# Which changes help a nanobody hold a helical face of an HNHc nuclease?

What does the binder cover? It lies across a mostly helical surface where greasy side chains sit among many positively charged ones, with loops at the edge. The target is a putative HNHc nuclease from Levilactobacillus, and the binder is a nanobody of 117 residues. All structures here are modelled, and every effect on binding is a computed estimate, not a laboratory measurement.

Target sequence: MQLFLPVEKDPDGKLLINLSDVDPPTRRIIAGNVGQLAEIKFDDGRHISADQRKKVFALLHEIDRWSGNYVMDVTEHQMKYMFLRQRGLYEEFSLSNCSLEMASRFIEFLLGFCFAYNVPIATKVVDSIREQYGWDMYCLRYHCCMICGAHADIAHVHAVGIGRNRQTISHIGNYVMALCRKHHQEQHSKGIVTFMQDNQLKGVKVTSEVAKMLKLGNWRQEQGEDVEV

Starting nanobody: EVQLVESGGGLVQTGGSLRLSCTASGSIEFFAEMGWYRQVPGTQYELVAGITARGGIEYEDSVKGRFTISRDNAKNTLYLQMNSLKPEDTGMYYCAGQGISSFDYSWGQGTQVTVSS

Folding the sequences together gives this model.
């Protein structure tokens, strides 16, 4: 259940949510769940930027070309429909004035669509999105090189401590990267520290969330190759 | 966010059958991947059966020929038909799905399957 309500502050500094405009059935559900965890997201009032809009239309253009529609309005409608219905949402949104968060989620979706269906993306578009909107996670999920986009294997990264302190080395083995054969060989020849600096890579920390995402089926795991986590 | 709810677990004798159901709060036809995972307490999750948006199906070797994954897009439901059950099939079974966006994934709360000898 998702509600969009103003948050108020009482004299004691507690945050309050006014339910007077919420329908009685929904209020009863909330009352029955007091003491449970709730997620609170604040709308900071920001809207889609010109930069985000440019990225959206660049990705929609690539999908439009790939699909053979050649009618951007049709492609936009199709992608919005899939995005909303997959998330269980039914409210229309506009690329002229939607929230910054909605725009970010839509860009993440469009990028994921391109990976899932092998939609070719021009290098210039990739460069504009790289290190944003989940590029690294999609590369890990779909076994694409984080640097060049070619087919890749998942490599463990042993991060080397920066500075004079050995404590940063204790995080070795908790990171992964997706690297093609060429870039994996470059890693071996340069050593991991130099390689990561030359390519401005950080790797992806293997949290329980990342491990769960990597275990969910993907195109490569259907073929029998798995990532050690 | 999309929610997944499993049902159909229970106690069954060796050689018996169960059908697990997983109902989604959103349309399942737009998930890139969905599957059934199982866990015996103290172990890692293992894929039991998976299905992709492109129609690919994968089974763990030990369940091939006995289990069948399917989906009904009209009902937003993923199924696992489990036949010829063995005691080693006992565990908590989870429905999981990943949307086209990698950040749109869901795990259900699980349904217990217990196979007695």
């Amino acid at each position: 259940m998702q509600l969009f309500l103003p948050v108020e502050k009482d004299p004691d500094g507690k945050l309050l949510i006014n339910l007077s405009d919420v329908d009685p059935p929904t209020r009863r559900i909330i009352a029955g769940n007091v003491g449970q965890l709730a997620e609170i997201k604040f709308d900071d009032g920001r809207h889609i930027s010109a930069d985000q809009r440019k990225k959206v239309f660049a990705l929609l253009h690539e999908i439009d070309r790939w699909s053979g529609n050649y009618v951007m309005d049709v492609t936009e409608h199709q992608m919005k429909y899939m995005f909303l219905r997959q998330r269980g949402l039914y409210e229309e949104f506009s690329l002229s004035n939607c929230s910054l968060e909605m725009a970010s989620r839509f860009i993440e979706f469009l990028l994921g669509f391109c990976f899932a269906y092998n939609v070719p993306i021009a290098t210039k578009v990739v460069d504009s999105i790289r290190e944003q909107y989940g590029w690294d996670m999609y590369c890990l999920r779909y076994h694409c090189c984080m640097i060049c986009g070619a087919h890749a294997d998942i490599a463990h990264v042993h991060a080397v401590g920066i500075g004079r302190n050995r404590q940063t080395i204790s995080h070795i083995g908790n990171y992964v990267m997706a690297l093609c054969r060429k870039h994996h060989q470059e890693q071996h020849s340069k050593g991991i520290v130099t390689f990561m600096q030359d390519n401005q890579l950080k790797g992806v920390k293997v949290t329980s969330e990342v491990a769960k995402m990597l275990k969910l089926g993907n195109w490569r795991q259907e073929q029998g190759e798995d990532v050690e986590v | 966010e999309v929610q997944l709810v499993e049902s159909g677990g229970g106690l069954v004798q060796t050689g018996g059958s169960l059908r697990l159901s997983c109902t989604a709060s959103g349309s399942i036809e737009f998930f890139a991947e969905m599957g059934w995972y199982r866990q015996v307490p103290g172990t890692q999750y293992e894929l039991v059966a998976g299905i992709t948006a492109r129609g690919g199906i994968e089974y763990e070797d030990s369940v091939k020929g006995r289990f069948t994954i399917s989906r009904d897009n009209a009902k937003n439901t993923l199924y696992l038909q489990m036949n010829s059950l063995k005691p080693e099939d006992t565990g908590m079974y989870y429905c999981a799905g990943q949307g086209i966006s990698s950040f749109d994934y869901s795990w259900g709360q699980g349904t217990q399957v217990t196979v007695s000898s």

Where does the starting design make contact? Numbers run sequentially along each chain. Most contacts come from the binder's CDR3. Its Ile100 packs on the target's Phe109 and Phe113, its Asp104 forms a salt bridge with the target's Arg87, and its Gln98 hydrogen-bonds to the target's Arg141. This design is the first incumbent, the best so far against which each variant is compared.

## Y105R

What happens when a long, positive side chain replaces Tyr105, near the end of the binder's CDR3? The tyrosine hydrogen-bonds to the target's Glu209 and packs on it and on Leu216.

The variant is predicted to bind worse, so the incumbent stays. The model finds no reliable placement for Arg105. One possible reason is charge: the target's Lys212 and Lys215 also lie in this area.

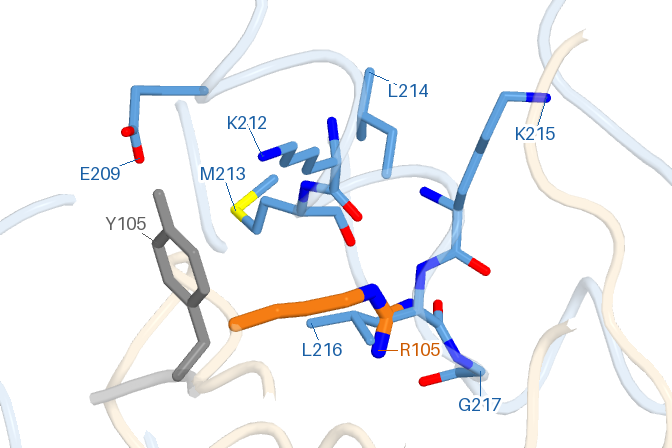
Y105R, with the old side chain in gray, the new one in orange and target residues including Glu209, Lys212 and Leu216 in blue. Only one of the repeated predictions is pictured each time, with dashes for its possible hydrogen bonds; the description keeps to bonds found in a majority of the models.

## A53L

Can the binder's CDR2 take a larger greasy residue at Ala53, which has no steady contact with the target?

Predicted affinity decreases, and the incumbent is kept. Leu53 has no trustworthy modelled position, so the contacts do not explain the result. The added bulk may be hard to fit.

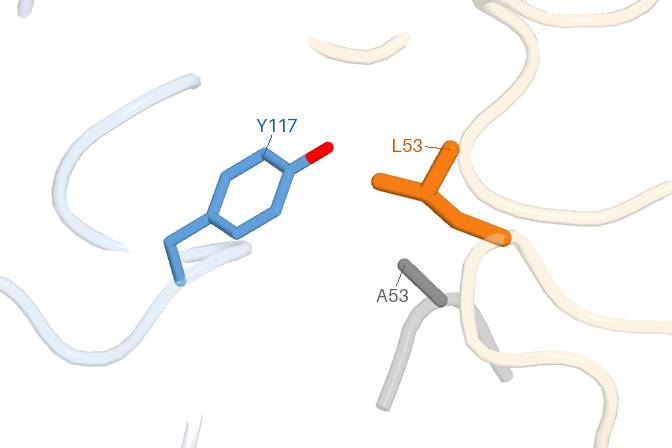
Close-up of A53L beside the target's Tyr117.

## E58K with G99R

What if two positive residues enter together, one in CDR2 and one in CDR3? Glu58 of the binder packs on the target's Glu222, a neighbor of like charge. Gly99 makes a backbone hydrogen bond to the target's Arg141.

The modelled interface improves, and this variant becomes the incumbent. Lys58 now packs on the target's Trp219 and Gln223, while Arg99 packs on Gln86 and hydrogen-bonds to its backbone. The pose shifts too, bringing the binder's Ala53 and Arg54 against the target's Tyr117. Relief of the repulsion between Glu58 and Glu222 probably helps, but the two mutations cannot be credited separately.

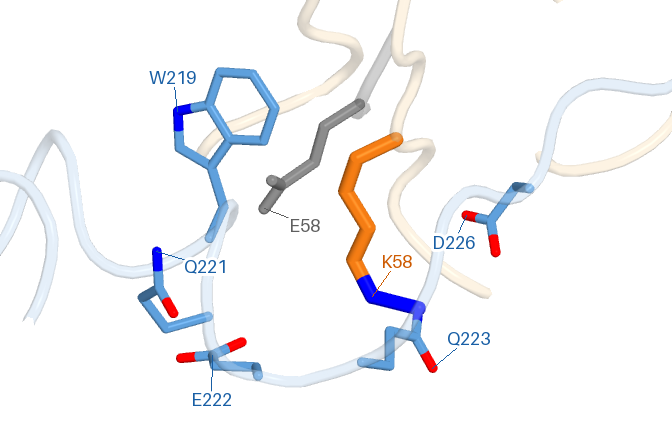
Close-up of E58K near the target's Trp219, Glu222, Gln223 and Asp226.

## S102Y

Does an aromatic residue suit position 102 of the binder's CDR3? In the shifted pose, Ser102 has no steady contact with the target.

This single mutation is predicted to be advantageous, and it is carried forward. Tyr102 only lightly meets the target's Gln86 and Arg87. Meanwhile the binder's Ile100 gains a backbone hydrogen bond to Gln86, and its Ser101 gains a hydrogen bond to Arg87. The larger aromatic side chain presumably offers more surface to this edge of the site.

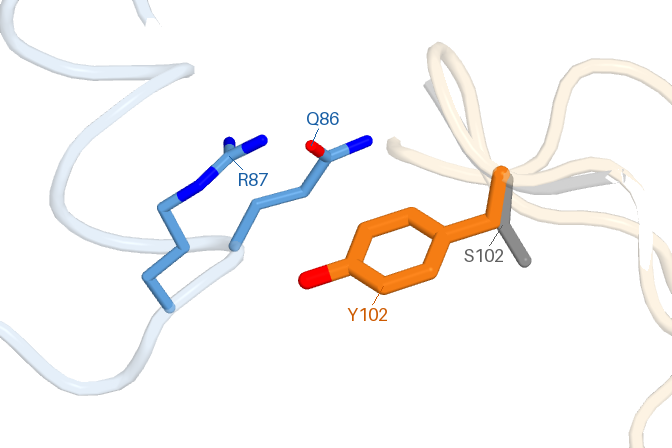
Close-up of S102Y beside the target's Gln86 and Arg87.

## R54I with S101G

What follows when CDR2 loses a charge and CDR3 loses a side chain? The binder's Arg54 packs on the target's Tyr117 and Asn118. Its Ser101 hydrogen-bonds to Arg87 and packs on Phe109.

Predicted affinity increases, and the pair joins the incumbent. Ile54 still packs on Tyr117, Gly101 keeps only light contacts, and the binder's Tyr102 now hydrogen-bonds to the target's Arg87. A greasy residue plausibly suits Tyr117 better than a charged one, though the shares of the two mutations remain unknown.

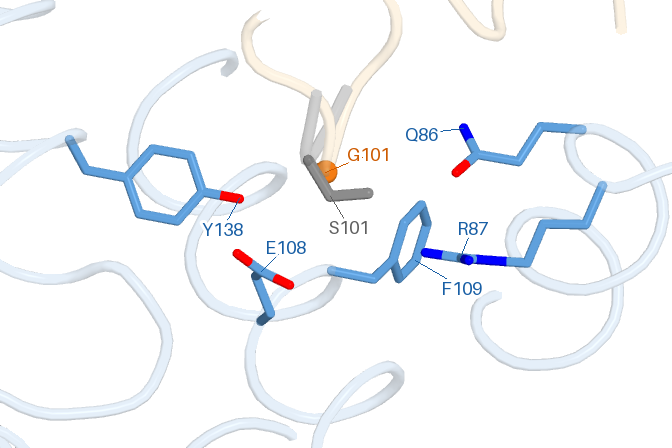
Close-up of S101G near the target's Arg87, Glu108, Phe109 and Tyr138.

## F30L with E33R

How much depends on these two CDR1 residues? The binder's Phe30 packs on the target's Met82, Arg85 and Gln86. Its Glu33 forms salt bridges with Arg141 and Arg220 and also packs on Trp219.

The modelled interface deteriorates sharply, and the incumbent stands. Neither new side chain is placed with confidence. Arg33 would put a positive charge where the target already has two, which is a likely problem, but the loss of Phe30 may contribute as well.

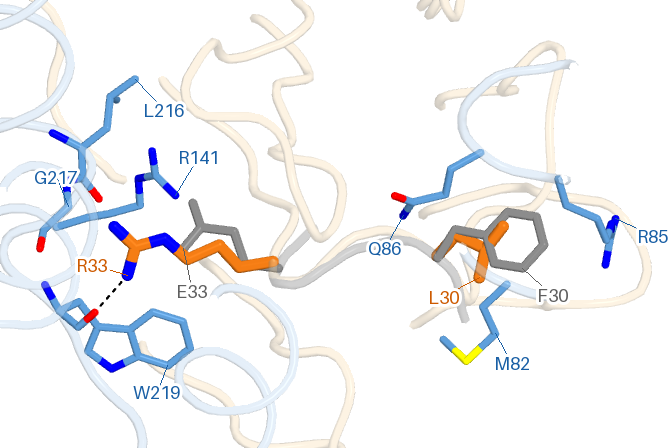
Close-up of F30L and E33R near the target's Met82, Arg85, Gln86, Arg141 and Trp219.

## G56S

Does a small polar side chain matter at the binder's Gly56, which lightly touches the target's Trp219 and Gln223?

The mutation is predicted to be tolerated, with affinity about level, and the incumbent is retained. Ser56 has no steady contact, and the binder's Tyr37 loses its packing on the target's Leu216. These contacts appear to carry little weight.

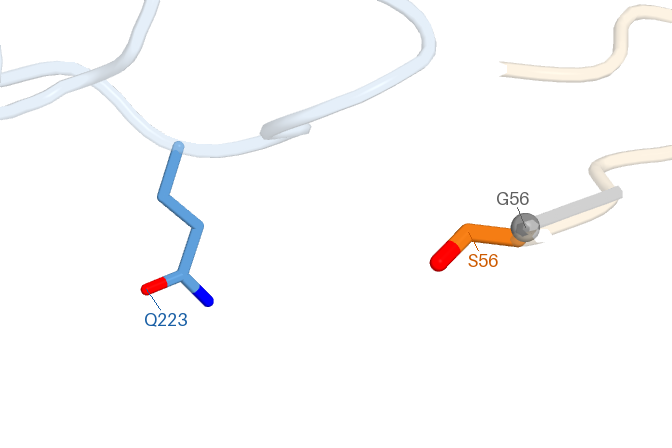
Close-up of G56S beside the target's Gln223.

## Y59A, Q98L and F103Y

What do three mutations do at once? In the binder, Tyr59 grazes the target's Asp226, Gln98 hydrogen-bonds to and packs on Arg141, and Phe103 packs on Met137 and Tyr138.

The variant is predicted to bind worse and is not adopted. Ala59 makes no steady contact, Leu98 still packs on Arg141 but without the hydrogen bond, and Tyr103 keeps the packing of Phe103. The binder's Tyr102 also loses its hydrogen bond to the target's Arg87. Lost polar contacts with the two arginines are a reasonable explanation, but no single mutation can be blamed.

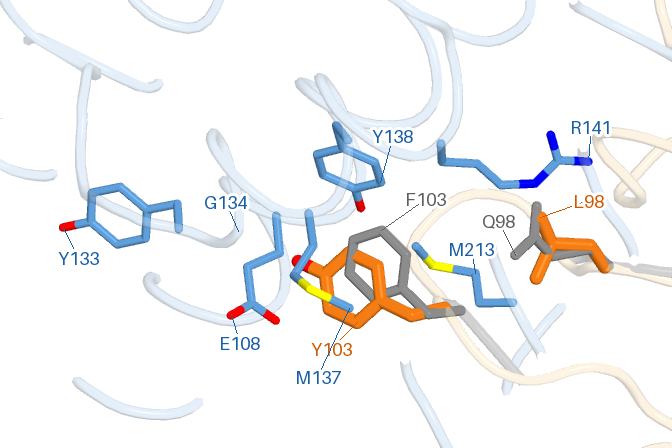
Close-up of Q98L and F103Y near the target's Met137, Tyr138 and Arg141.

## G50I, G55D and Q98E

And if position 98 becomes negative while CDR2 gains two side chains? The binder's Gly50 lightly touches the target's Trp219, Gly55 has no steady contact, and Gln98 hydrogen-bonds to and packs on Arg141.

This variant is predicted to bind better and becomes the incumbent. Glu98 forms a salt bridge with Arg141, Ile50 packs on Trp219 and Arg220, and Asp55 still touches nothing steadily. The binder's Lys58 gains a hydrogen bond to the backbone of Arg220, although Glu33 loses some packing. Opposite charges at position 98 and Arg141 likely help, but the gain belongs to the trio.

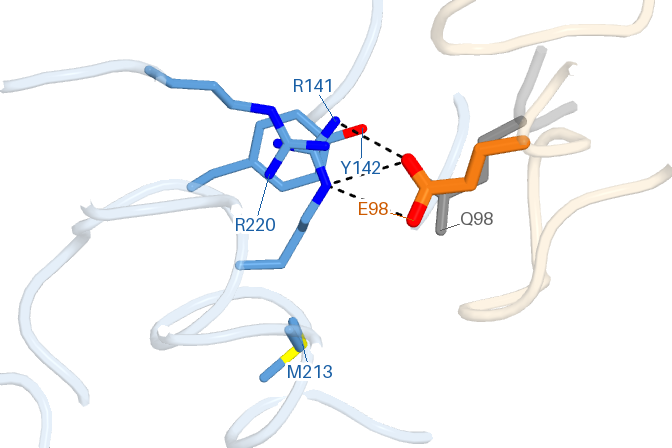
Close-up of Q98E near the target's Arg141 and Arg220.

## I100N

Can a polar side chain replace the binder's Ile100? The isoleucine packs on the target's Phe109, Gly112 and Phe113, and its backbone hydrogen-bonds to Gln86.

The mutation is predicted to be highly damaging, so the incumbent remains. Asn100 has no dependable modelled position. A polar side chain is probably a poor match for these greasy surroundings.

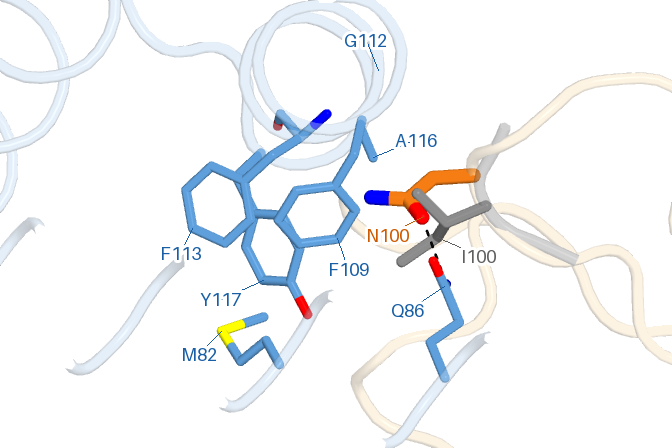
Close-up of I100N among the target's Phe109, Gly112, Phe113 and Tyr117.

## I100W

If grease suits this spot, does a much larger greasy residue suit it too? The same Ile100 contacts are at stake.

Predicted affinity again falls steeply, and the incumbent holds. Trp100 packs on more of the target, adding Met82, Ala116 and Tyr117, but the backbone hydrogen bond to Gln86 is gone. The greater contact does not explain the loss; excess size might.

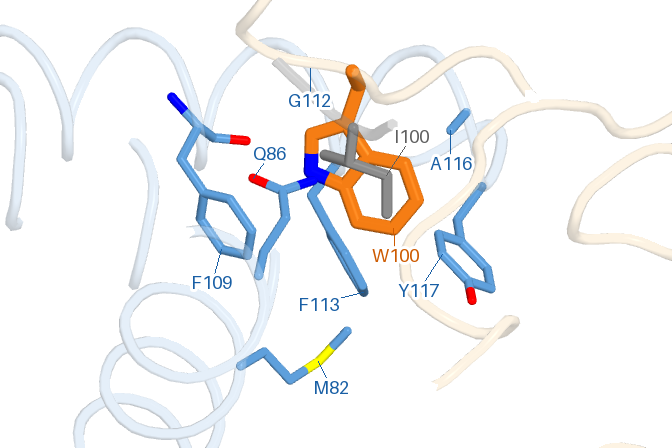
Close-up of I100W among the target's Met82, Phe109, Phe113 and Tyr117.

## I54V, I100F and Y102F

What about three milder swaps? The binder's Ile54 packs on the target's Tyr117, Ile100 keeps its contacts with Phe109, Gly112, Phe113 and Gln86, and Tyr102 packs on and hydrogen-bonds to Arg87.

The variant is predicted to bind far worse, leaving the incumbent in place. Val54 still meets Tyr117, and Phe100 packs widely and keeps the backbone hydrogen bond. Phe102 packs on Gln86 and Arg87 but, lacking a hydroxyl, loses the hydrogen bond. The pose also shifts, costing the binder's Ile50 and Lys58 contacts with Arg220. Size at position 100 and the missing hydroxyl may both matter; the test cannot separate them.

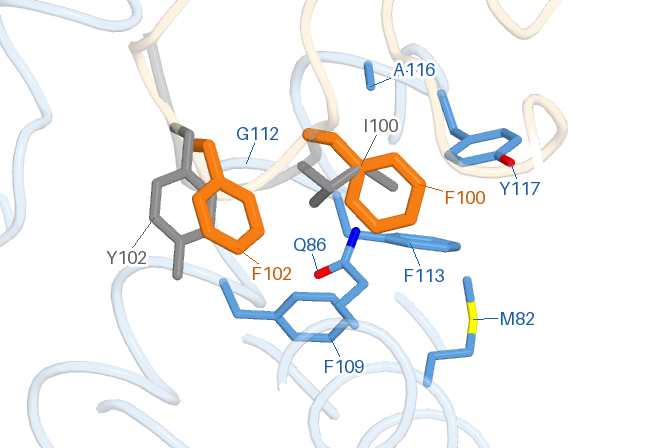
Close-up of I100F and Y102F near the target's Gln86, Phe109, Phe113 and Tyr117.

## R99I

Is the charge on the binder's Arg99 needed? Its side chain hydrogen-bonds to the backbone of the target's Gln86.

The modelled interface is essentially unchanged, and the incumbent stays. Ile99 packs on Gln86 instead, and the neighboring Ile100 gains packing on Ala116 and Tyr117. These contacts may offset the lost hydrogen bond.

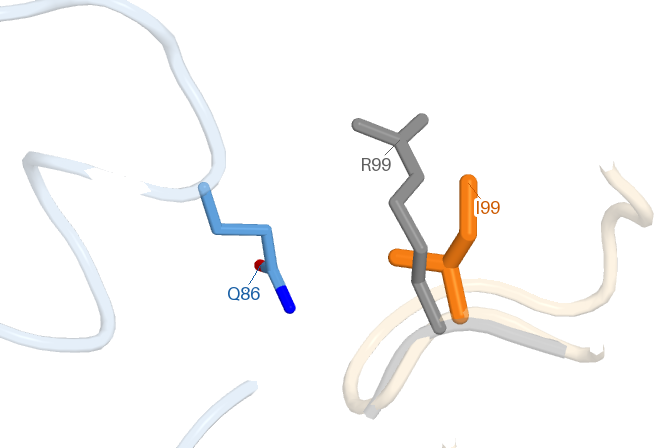
Close-up of R99I beside the target's Gln86.

## A32I with G101S

Is there room for more bulk at two small residues? The binder's Ala32 brushes the target's Ala116 and Tyr142, while Gly101 brushes Glu108, Gly112 and Tyr138.

The pair is predicted to be severely damaging and is dropped. Neither new side chain settles into a confident position. Crowding is a plausible cause, but the two effects cannot be split, and earlier incumbents did carry serine at 101.

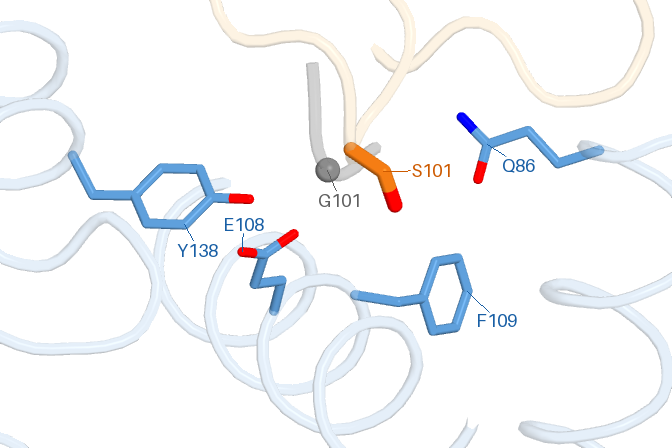
Close-up of G101S near the target's Gln86, Glu108, Phe109 and Tyr138.

## Y105L

What if position 105 becomes greasy instead of charged? In the current pose, the binder's Tyr105 packs on the target's Leu216 and hydrogen-bonds to Arg220.

Predicted affinity barely moves, and the incumbent is kept. Leu105 makes no steady contact, so the tyrosine's contacts seem to add little to the prediction.

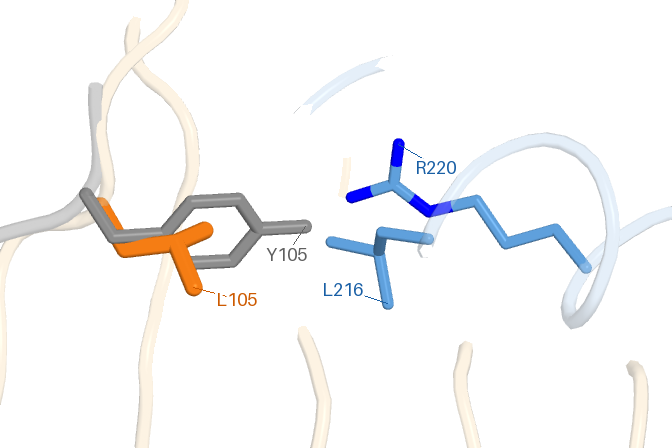
Close-up of Y105L beside the target's Leu216 and Arg220.

## A53M with K58N

Can CDR2 exchange its lysine for a larger residue nearby? The binder's Ala53 packs on the target's Tyr117. Lys58 packs on Trp219, Arg220, Gln223 and Asp226, and hydrogen-bonds to the backbone of Arg220.

The variant is predicted to bind worse, and the incumbent survives. Met53 reaches Met82, Phe113 and Tyr117, but Asn58 has no steady contact and the pose shifts. The shorter, uncharged Asn58 probably cannot replace the lysine's contacts, though Met53 may also contribute.

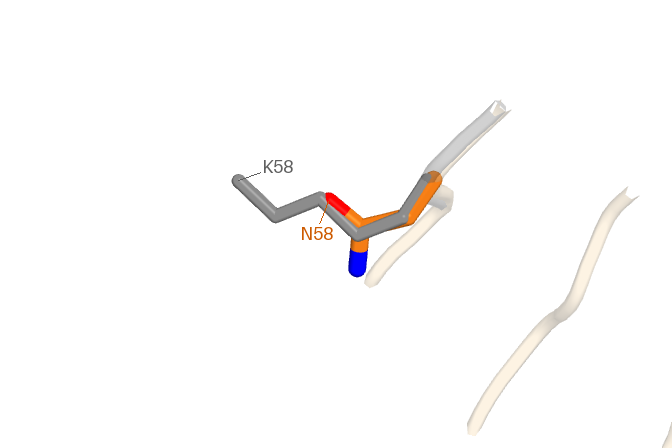
Close-up of K58N, with the old binder laid onto the new pose and no target residue close enough to be drawn.

## Which design finishes as the best?

It is the variant that brought in G50I, G55D and Q98E, on top of E58K, G99R, S102Y, R54I and S101G. It is predicted to bind far better than the starting design.

Final nanobody: EVQLVESGGGLVQTGGSLRLSCTASGSIEFFAEMGWYRQVPGTQYELVAIITAIDGIKYEDSVKGRFTISRDNAKNTLYLQMNSLKPEDTGMYYCAGERIGYFDYSWGQGTQVTVSS

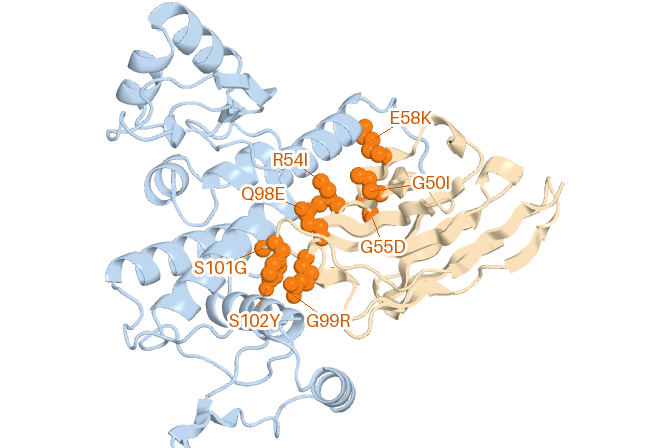
The whole final complex, with the target in pale blue, the binder in pale orange and the side chains that differ from the start as orange spheres.

## What does this target want from a binder?

The predictions favor a medium-sized, greasy residue at position 100, facing the target's Phe109 and Phe113. Asparagine and tryptophan each fail there alone, and phenylalanine fails in company. They also favor tyrosine at 102, beside Arg87, which improves on serine by itself.

Around the target's Arg141 and Arg220, negative side chains look suitable: Glu33 and Glu98 both form salt bridges there, though each position was tested only alongside other mutations. Lysine at 58 appears to suit the edge formed by Trp219, Gln223 and Asp226, with the same caution.

Position 53 seems best kept small, since leucine alone is unfavorable and methionine does poorly in a pair. Positions 56, 99 and 105 are more forgiving, although arginine at 105 is disfavored in the starting design. What the predictions advise against is a positive charge facing the target's arginines, a polar residue in its greasy patch, and bulk added merely to gain contacts.